Engineer: The target is a glutaredoxin domain-containing protein from Anaerofustis.

Target sequence: MKVTIYGMHKCINCRETMELFDSKKISYDFIEITDSTTTMKEFLKYRDNEKLFEEVKKENKIGIPFFVFEDGFKTLDIDKAINVIENN

Starting minibinder: SEEERLLREAREDLGKLGDPAVVRRILVKVAKLAVRGRLSEAIEVLDSLEEKTADDPKAQERAHGFLEAVVHHYQDPEEVTYESLLAAA

Modelled complex:
Amino acid sequence: MKVTIYGMHKCINCRETMELFDSKKISYDFIEITDSTTTMKEFLKYRDNEKLFEEVKKENKIGIPFFVFEDGFKTLDIDKAINVIENN
Amino acid sequence: SEEERLLREAREDLGKLGDPAVVRRILVKVAKLAVRGRLSEAIEVLDSLEEKTADDPKAQERAHGFLEAVVHHYQDPEEVTYESLLAAA
């Protein structure tokens, strides 16, 4: 199953995630949210409208890495993302 | 509210871009909106700045660098402090 990762290359958690996914041979697309305001606005549509960002927004944090699956499953939790990939 | 005032004033400044000092004023307001939890509105202001300065490579570079700095501040406020964000504006 294909997964898209919204993140930022300067973010250590995002880099560690990509290293882990590469080591596991997991296929993914990475979207750098700071590529443009257009790209950032695409990410913010999720951040503003998905309940899973509720706590991140209260803490005034970005919410990356963010995982989006082709079937519509979404998570901020790398372990949940890997579990979905490995059990499908 | 302070956030609504910041947004209104940033939009007014977007109408004054002939003055080179105005870009810094806008970027300071973008930073203030962002750290006050109004990130989407801050990004809309920054998007408008990029749109209105399409023919100004220095302003484009400042706006893009500032987008990266704001997001980095959110991700790691000890590495990119609010004070350093304002200094970068």

Analyst: Every structure and binding outcome here is computed, not measured.

Engineer: The first trial is Ala34Gln/Gly37Asp/Glu44Gln. Binder Ala34 and Gly37 graze target Asn60, while Glu44 forms a salt bridge with target Lys41. What happens?

Analyst: Predicted affinity decreases. Gln34 finds no steady partner, Asp37 only brushes target Lys57 and Asn60, and neutral Gln44 gives up the salt bridge, which may be part of the cost.

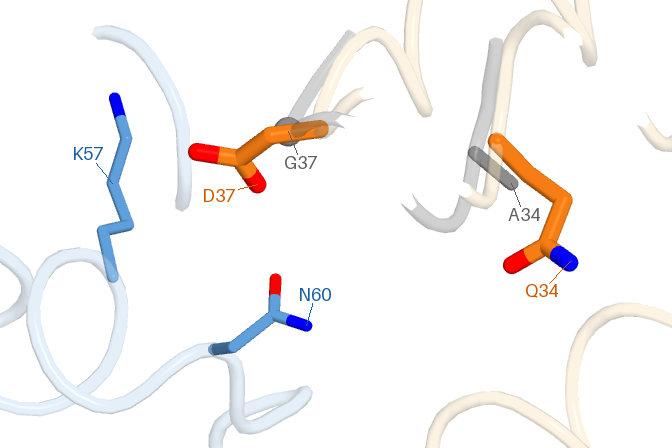
Gly37Asp and Ala34Gln near target Lys57 and Asn60, with old side chains gray, new ones orange and target residues blue. Only one of the repeated predictions is pictured each time, with dashes for its possible hydrogen bonds; only those that persist from model to model count as bonds in the text.

Engineer: Back on the starting design, what about Leu39Gln/Glu68Ser/Val71Thr? Leu39 rests on target Leu44, Glu68 pairs with target Lys10, and Val71 sits among target Met8, Ile33, Thr34, Met40 and Ile62.

Analyst: It is a much poorer predicted binder. Gln39 hardly reaches Leu44, Ser68 trades the salt bridge for a hydrogen bond, and Thr71 loses Ile33 and Ile62. Thinner nonpolar packing may contribute.

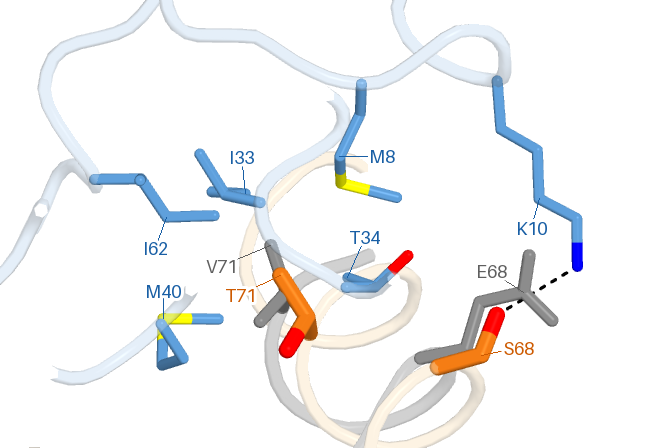
Val71Thr and Glu68Ser with target Met8, Lys10, Ile33, Met40 and Ile62.

Engineer: And Ser40Tyr/Ile43Glu/Glu68Ala? Ser40 hydrogen-bonds to target Asp48, Ile43 lies against target Met40 and Leu44, and Glu68 meets target Lys10 and Thr34.

Analyst: Predicted affinity decreases sharply. Tyr40 leans on Leu44 instead of bonding to Asp48, and Ala68 keeps only Thr34. Glu43 reaches target Lys41 but puts a charge against Met40 and Leu44, probably an unfavorable exchange.

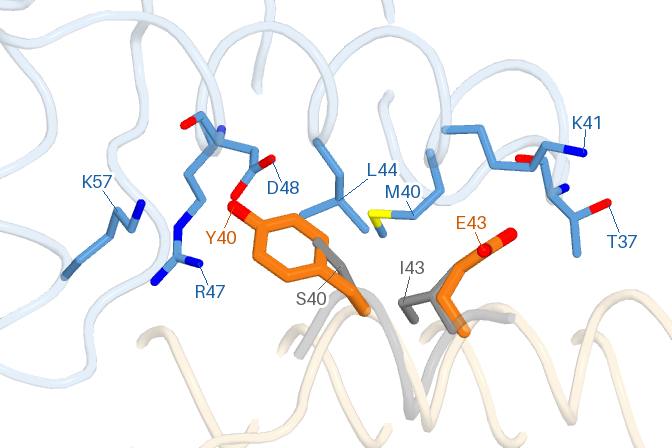
Ile43Glu and Ser40Tyr with target Met40, Lys41, Leu44 and Asp48.

Engineer: Next is Ala34Glu/Asp47Ser/Leu67Ile. Ala34 skims target Asn60, Asp47 hydrogen-bonds to target Thr37 and pairs with Lys41, and Leu67 covers target Thr34, Ser36, Thr37 and Met40.

Analyst: That gives a poorer predicted binder. Glu34 has no lasting contact, Ser47 hydrogen-bonds to Lys41 without a charge pair, and Ile67 misses Met40. Both charge and shape could matter.

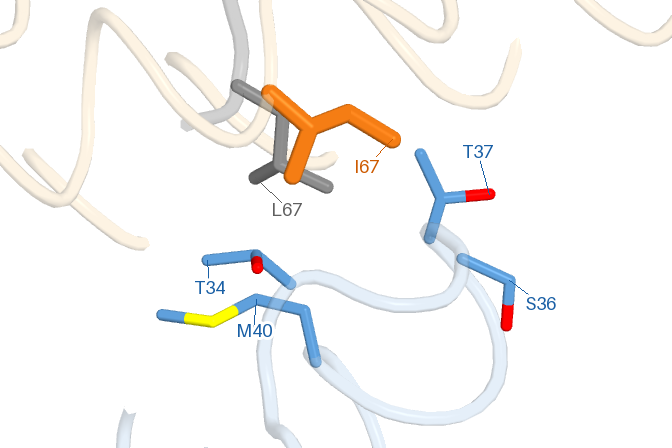
Leu67Ile with target Thr34, Ser36, Thr37 and Met40.

Engineer: How does Leu39Glu/Asp47Leu fare? Leu39 contacts target Leu44, and Asp47 holds target Thr37 and Lys41.

Analyst: There is a large decrease in predicted affinity. Glu39 bridges to target Arg47, and Leu47 lies on target Thr37 and Met40. Binder Glu51 picks up Lys41, but the new charge pairs apparently cannot replace the original contacts.

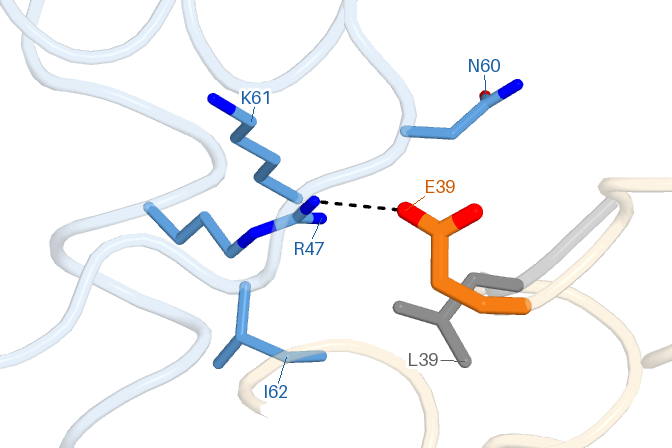
Leu39Glu near target Arg47 and Asn60, with the old binder laid onto the new pose.

Engineer: Consider Ser40Tyr/Leu46Arg/Leu67Gln. Ser40 bonds to target Asp48, Leu46 just reaches target Thr37, and Leu67 spans target Thr34, Ser36, Thr37 and Met40.

Analyst: Predicted affinity decreases steeply. The binder's placement becomes too uncertain to read contacts from. Making both leucines polar may disrupt packing, though Tyr40 could contribute too.

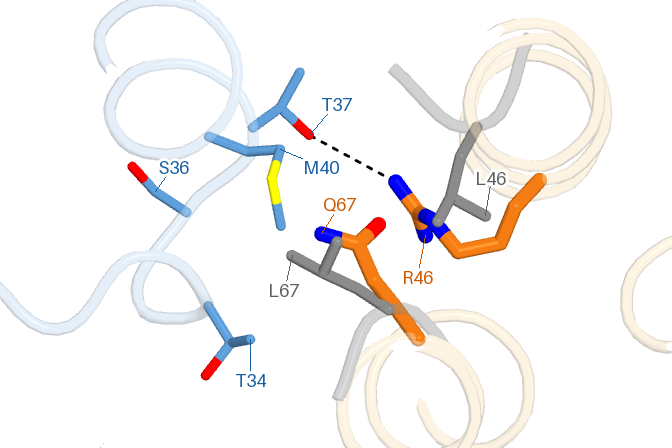
Leu67Gln and Leu46Arg with target Thr34, Ser36, Thr37 and Met40.

Engineer: What of Leu39Pro/His72Tyr/Gln75Ile? Leu39 touches target Leu44, His72 target Met8, and Gln75 target Cys11 and Ile64.

Analyst: The result is a poorer predicted binder. Pro39 keeps Leu44 and Ile75 adds Met8, but Tyr72 only grazes Met8 and Lys10. Binder Val71 also loses target Ile62, and Tyr74 its hydrogen bond to target Asn60, suggesting a less snug fit.

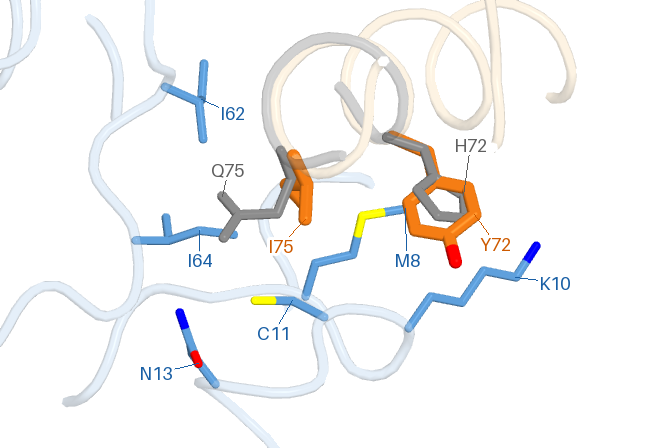
Gln75Ile and His72Tyr with target Met8, Lys10, Cys11 and Ile64.

Engineer: Now Ala69Leu/His72Gly. Ala69 has no regular target contact, and His72 rests on target Met8.

Analyst: Predicted affinity increases, and this becomes the working design. Neither new residue touches the target consistently, so contacts don't explain the gain. Leu69 might support the binder's fold, or Gly72 might relieve crowding.

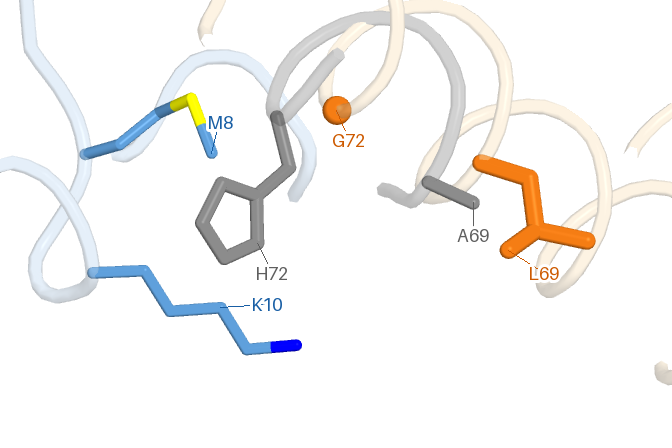
His72Gly and Ala69Leu with target Met8 and Lys10.

Engineer: On that working design, what does Leu39Ala/Leu67Glu do? Leu39 meets target Leu44, and Leu67 meets target Thr34, Ser36, Thr37 and Met40.

Analyst: It makes a far poorer predicted binder, with no reliable docking arrangement. Shrinking one leucine and putting a charge in place of the other probably removes important nonpolar packing.

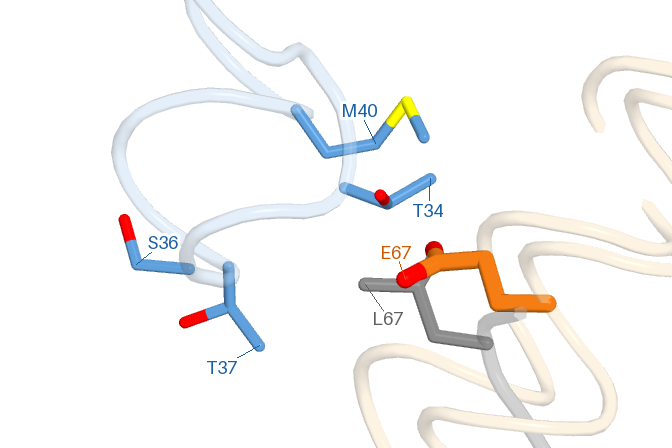
Leu67Glu with target Thr34, Ser36, Thr37 and Met40.

Engineer: And Glu51Asp/Ala59Val/Gln75Val? Glu51 and Ala59 lack steady target contacts, while Gln75 now lies on target Ile62.

Analyst: This is a better predicted binder, so all three edits join the working design. Val75 touches target Cys11 as well as Ile62, and a compact nonpolar group plausibly suits them. Asp51 and Val59 make no steady contact but could help indirectly.

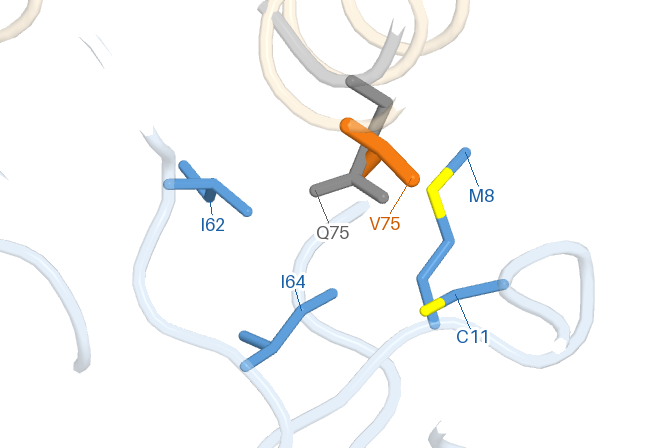
Gln75Val with target Met8, Cys11, Ile62 and Ile64.

Engineer: Then His64Gln/Tyr74Phe/Val75Gln. His64 hydrogen-bonds to the backbone of target Thr34, Tyr74 lies along target Asn60, Lys61 and Ile62, and Val75 covers target Cys11 and Ile62.

Analyst: Predicted affinity decreases. Gln64 and Phe74 preserve their predecessors' contacts, whereas Gln75 moves to target Ile64. That hints that valine matters here, without isolating it.

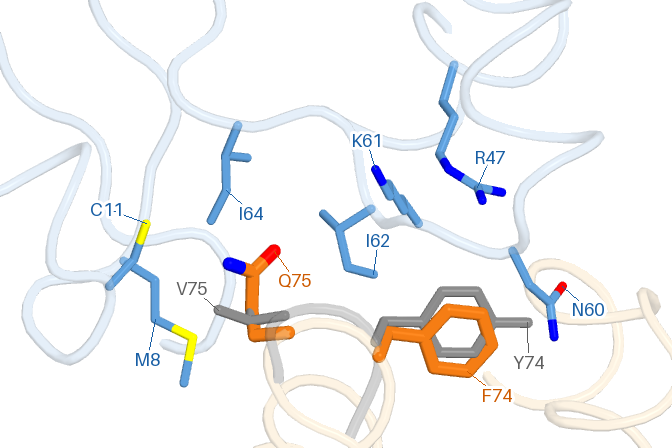
Tyr74Phe and Val75Gln with target Cys11, Asn60, Lys61, Ile62 and Ile64.

Engineer: What about Leu46Trp/Glu50Ala? Leu46 grazes target Thr37, and Glu50 hydrogen-bonds to it.

Analyst: A much poorer predicted binder results. Trp46 presses on Thr37, Ala50 loses contact, and binder Leu67 comes off target Ser36, Thr37 and Met40. The bulky ring may be displacing that leucine.

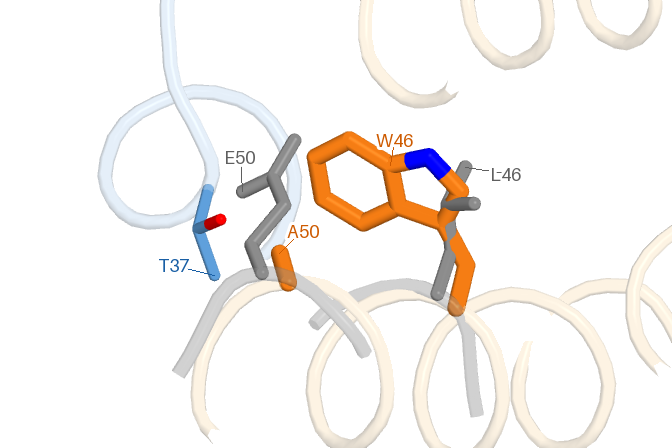
Leu46Trp and Glu50Ala with target Thr37.

Engineer: Next, Asp47Glu/His64Gly/Val75Thr. Asp47 engages target Thr37 and Lys41, His64 the backbone of target Thr34, and Val75 target Cys11 and Ile62.

Analyst: Here predicted affinity decreases. The longer Glu47 retains the salt bridge but not the hydrogen bond to Thr37. Gly64 loses contact and Thr75 keeps only Cys11, so several losses may add up.

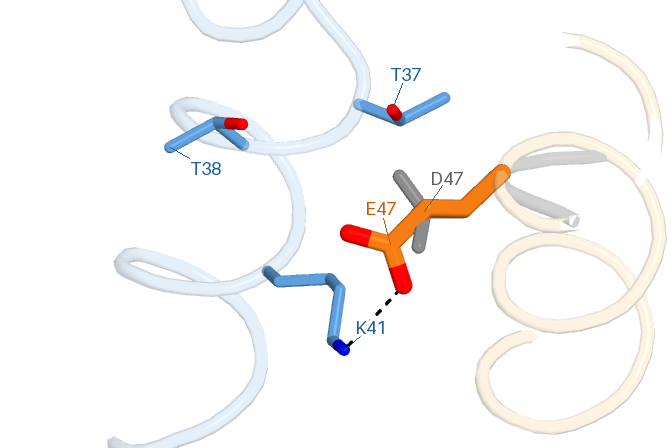
Asp47Glu with target Thr37, Thr38 and Lys41.

Engineer: How about Arg36Gln/Ile43Glu? Arg36 brushes target Asn60, and Ile43 sits on target Met40 and Leu44.

Analyst: It is a poorer predicted binder. Gln36 has no steady partner. Glu43 again touches Met40, Leu44 and target Lys41 without forming a salt bridge, so its charge is probably poorly compensated.

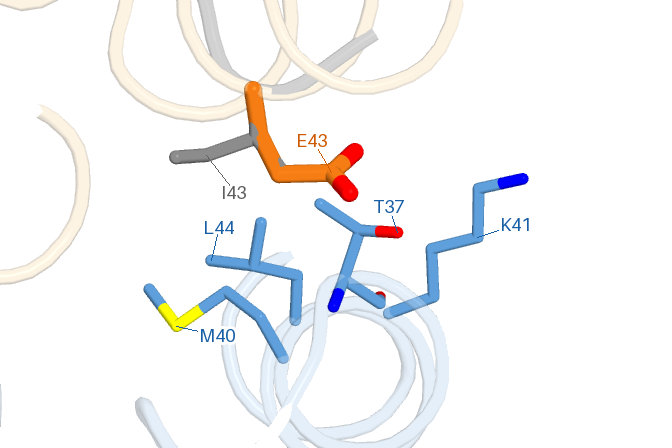
Ile43Glu with target Thr37, Met40, Lys41 and Leu44.

Engineer: And Leu39Gln/Ser40Arg/Leu67Met? Leu39 touches target Leu44, Ser40 bonds to target Asp48, and Leu67 covers target Thr34, Ser36, Thr37 and Met40.

Analyst: Predicted affinity decreases greatly. Met67 keeps the same partners and Arg40 gains a salt bridge to Asp48, but Gln39 leaves Leu44 for target Asn60. Binder Val71 also loses target Ile33 and Ile62. Lost nonpolar packing seems to outweigh the polar gains.

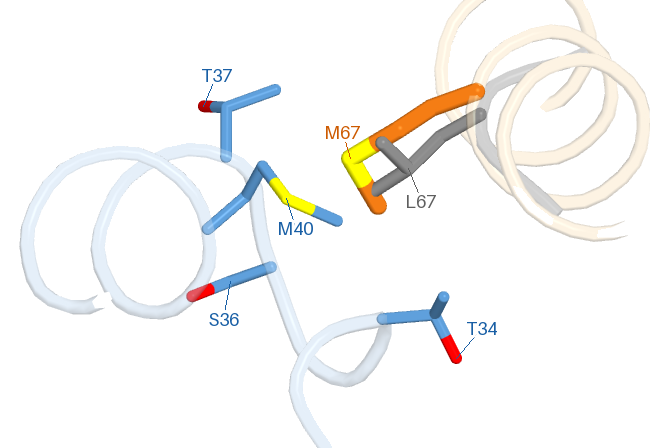
Leu67Met with target Thr34, Ser36, Thr37 and Met40.

Engineer: What happens with Glu50Thr/Glu68Arg/Val71Thr? Glu50 bonds to target Thr37, Glu68 pairs with target Lys10, and Val71 sits among target Ile33, Thr34, Met40 and Ile62.

Analyst: Predicted affinity is about unchanged, and the working design stays. Thr50 barely reaches Thr37 and Arg68 rests on Thr34, while Thr71 keeps valine's partners and adds target Met8. The lost hydrogen bond and salt bridge may be dispensable, and threonine can apparently mimic valine's shape here.

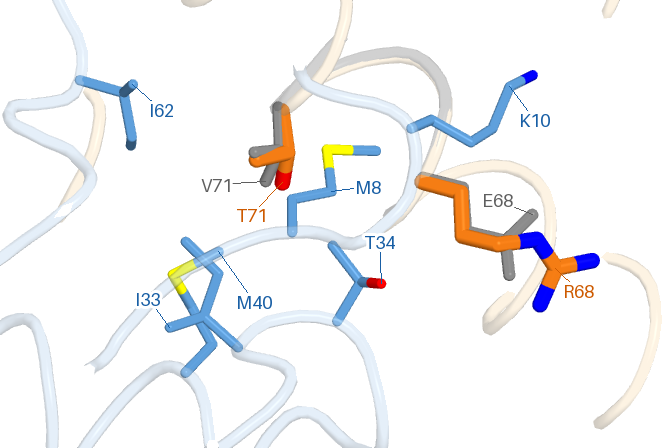
Val71Thr and Glu68Arg with target Met8, Lys10, Thr34, Met40 and Ile62.

Engineer: Which design is best overall?

Analyst: The one carrying Glu51Asp/Ala59Val/Ala69Leu/His72Gly/Gln75Val. It is a far better predicted binder than the start, with a confidently modelled interface.

Final sequence: SEEERLLREAREDLGKLGDPAVVRRILVKVAKLAVRGRLSEAIEVLDSLEDKTADDPKVQERAHGFLELVVGHYVDPEEVTYESLLAAA

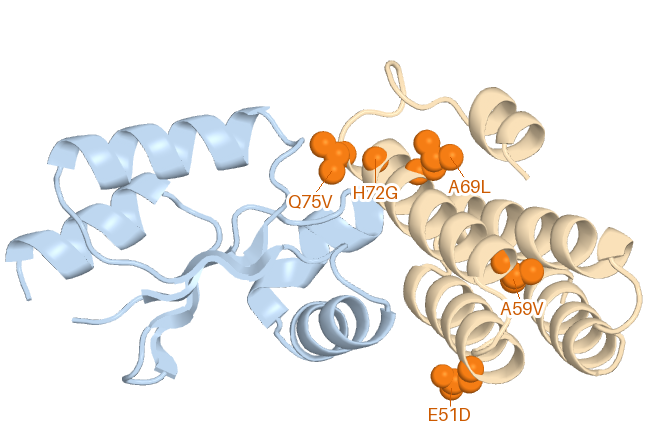
The whole final complex, with the target pale blue, the binder pale orange and the side chains that differ from the start as orange spheres.

Engineer: So what does this target want from a binder?

Analyst: The edits came in groups, so single positions remain inferences. The predictions favor nonpolar packing from the binder's third and fourth helices: Leu39 and Ile43 on target Leu44, with Ile43 and Leu67 on target Met40. They favor a compact branched residue at binder position 71 against target Ile33 and Ile62, an aromatic ring at 74 along target Asn60 to Ile62, and valine at 75 by target Cys11.

Short polar side chains complete the fit, with binder Ser40 at target Asp48 and Asp47 at target Thr37 and Lys41. Binder Glu50 and Glu68 look more negotiable, and position 72 needs no side chain, at least alongside Leu69. The predictions disfavor polar or charged replacements at binder positions 39, 43 and 67, bulky ones at 40 and 46, and giving up nonpolar packing to gain a salt bridge.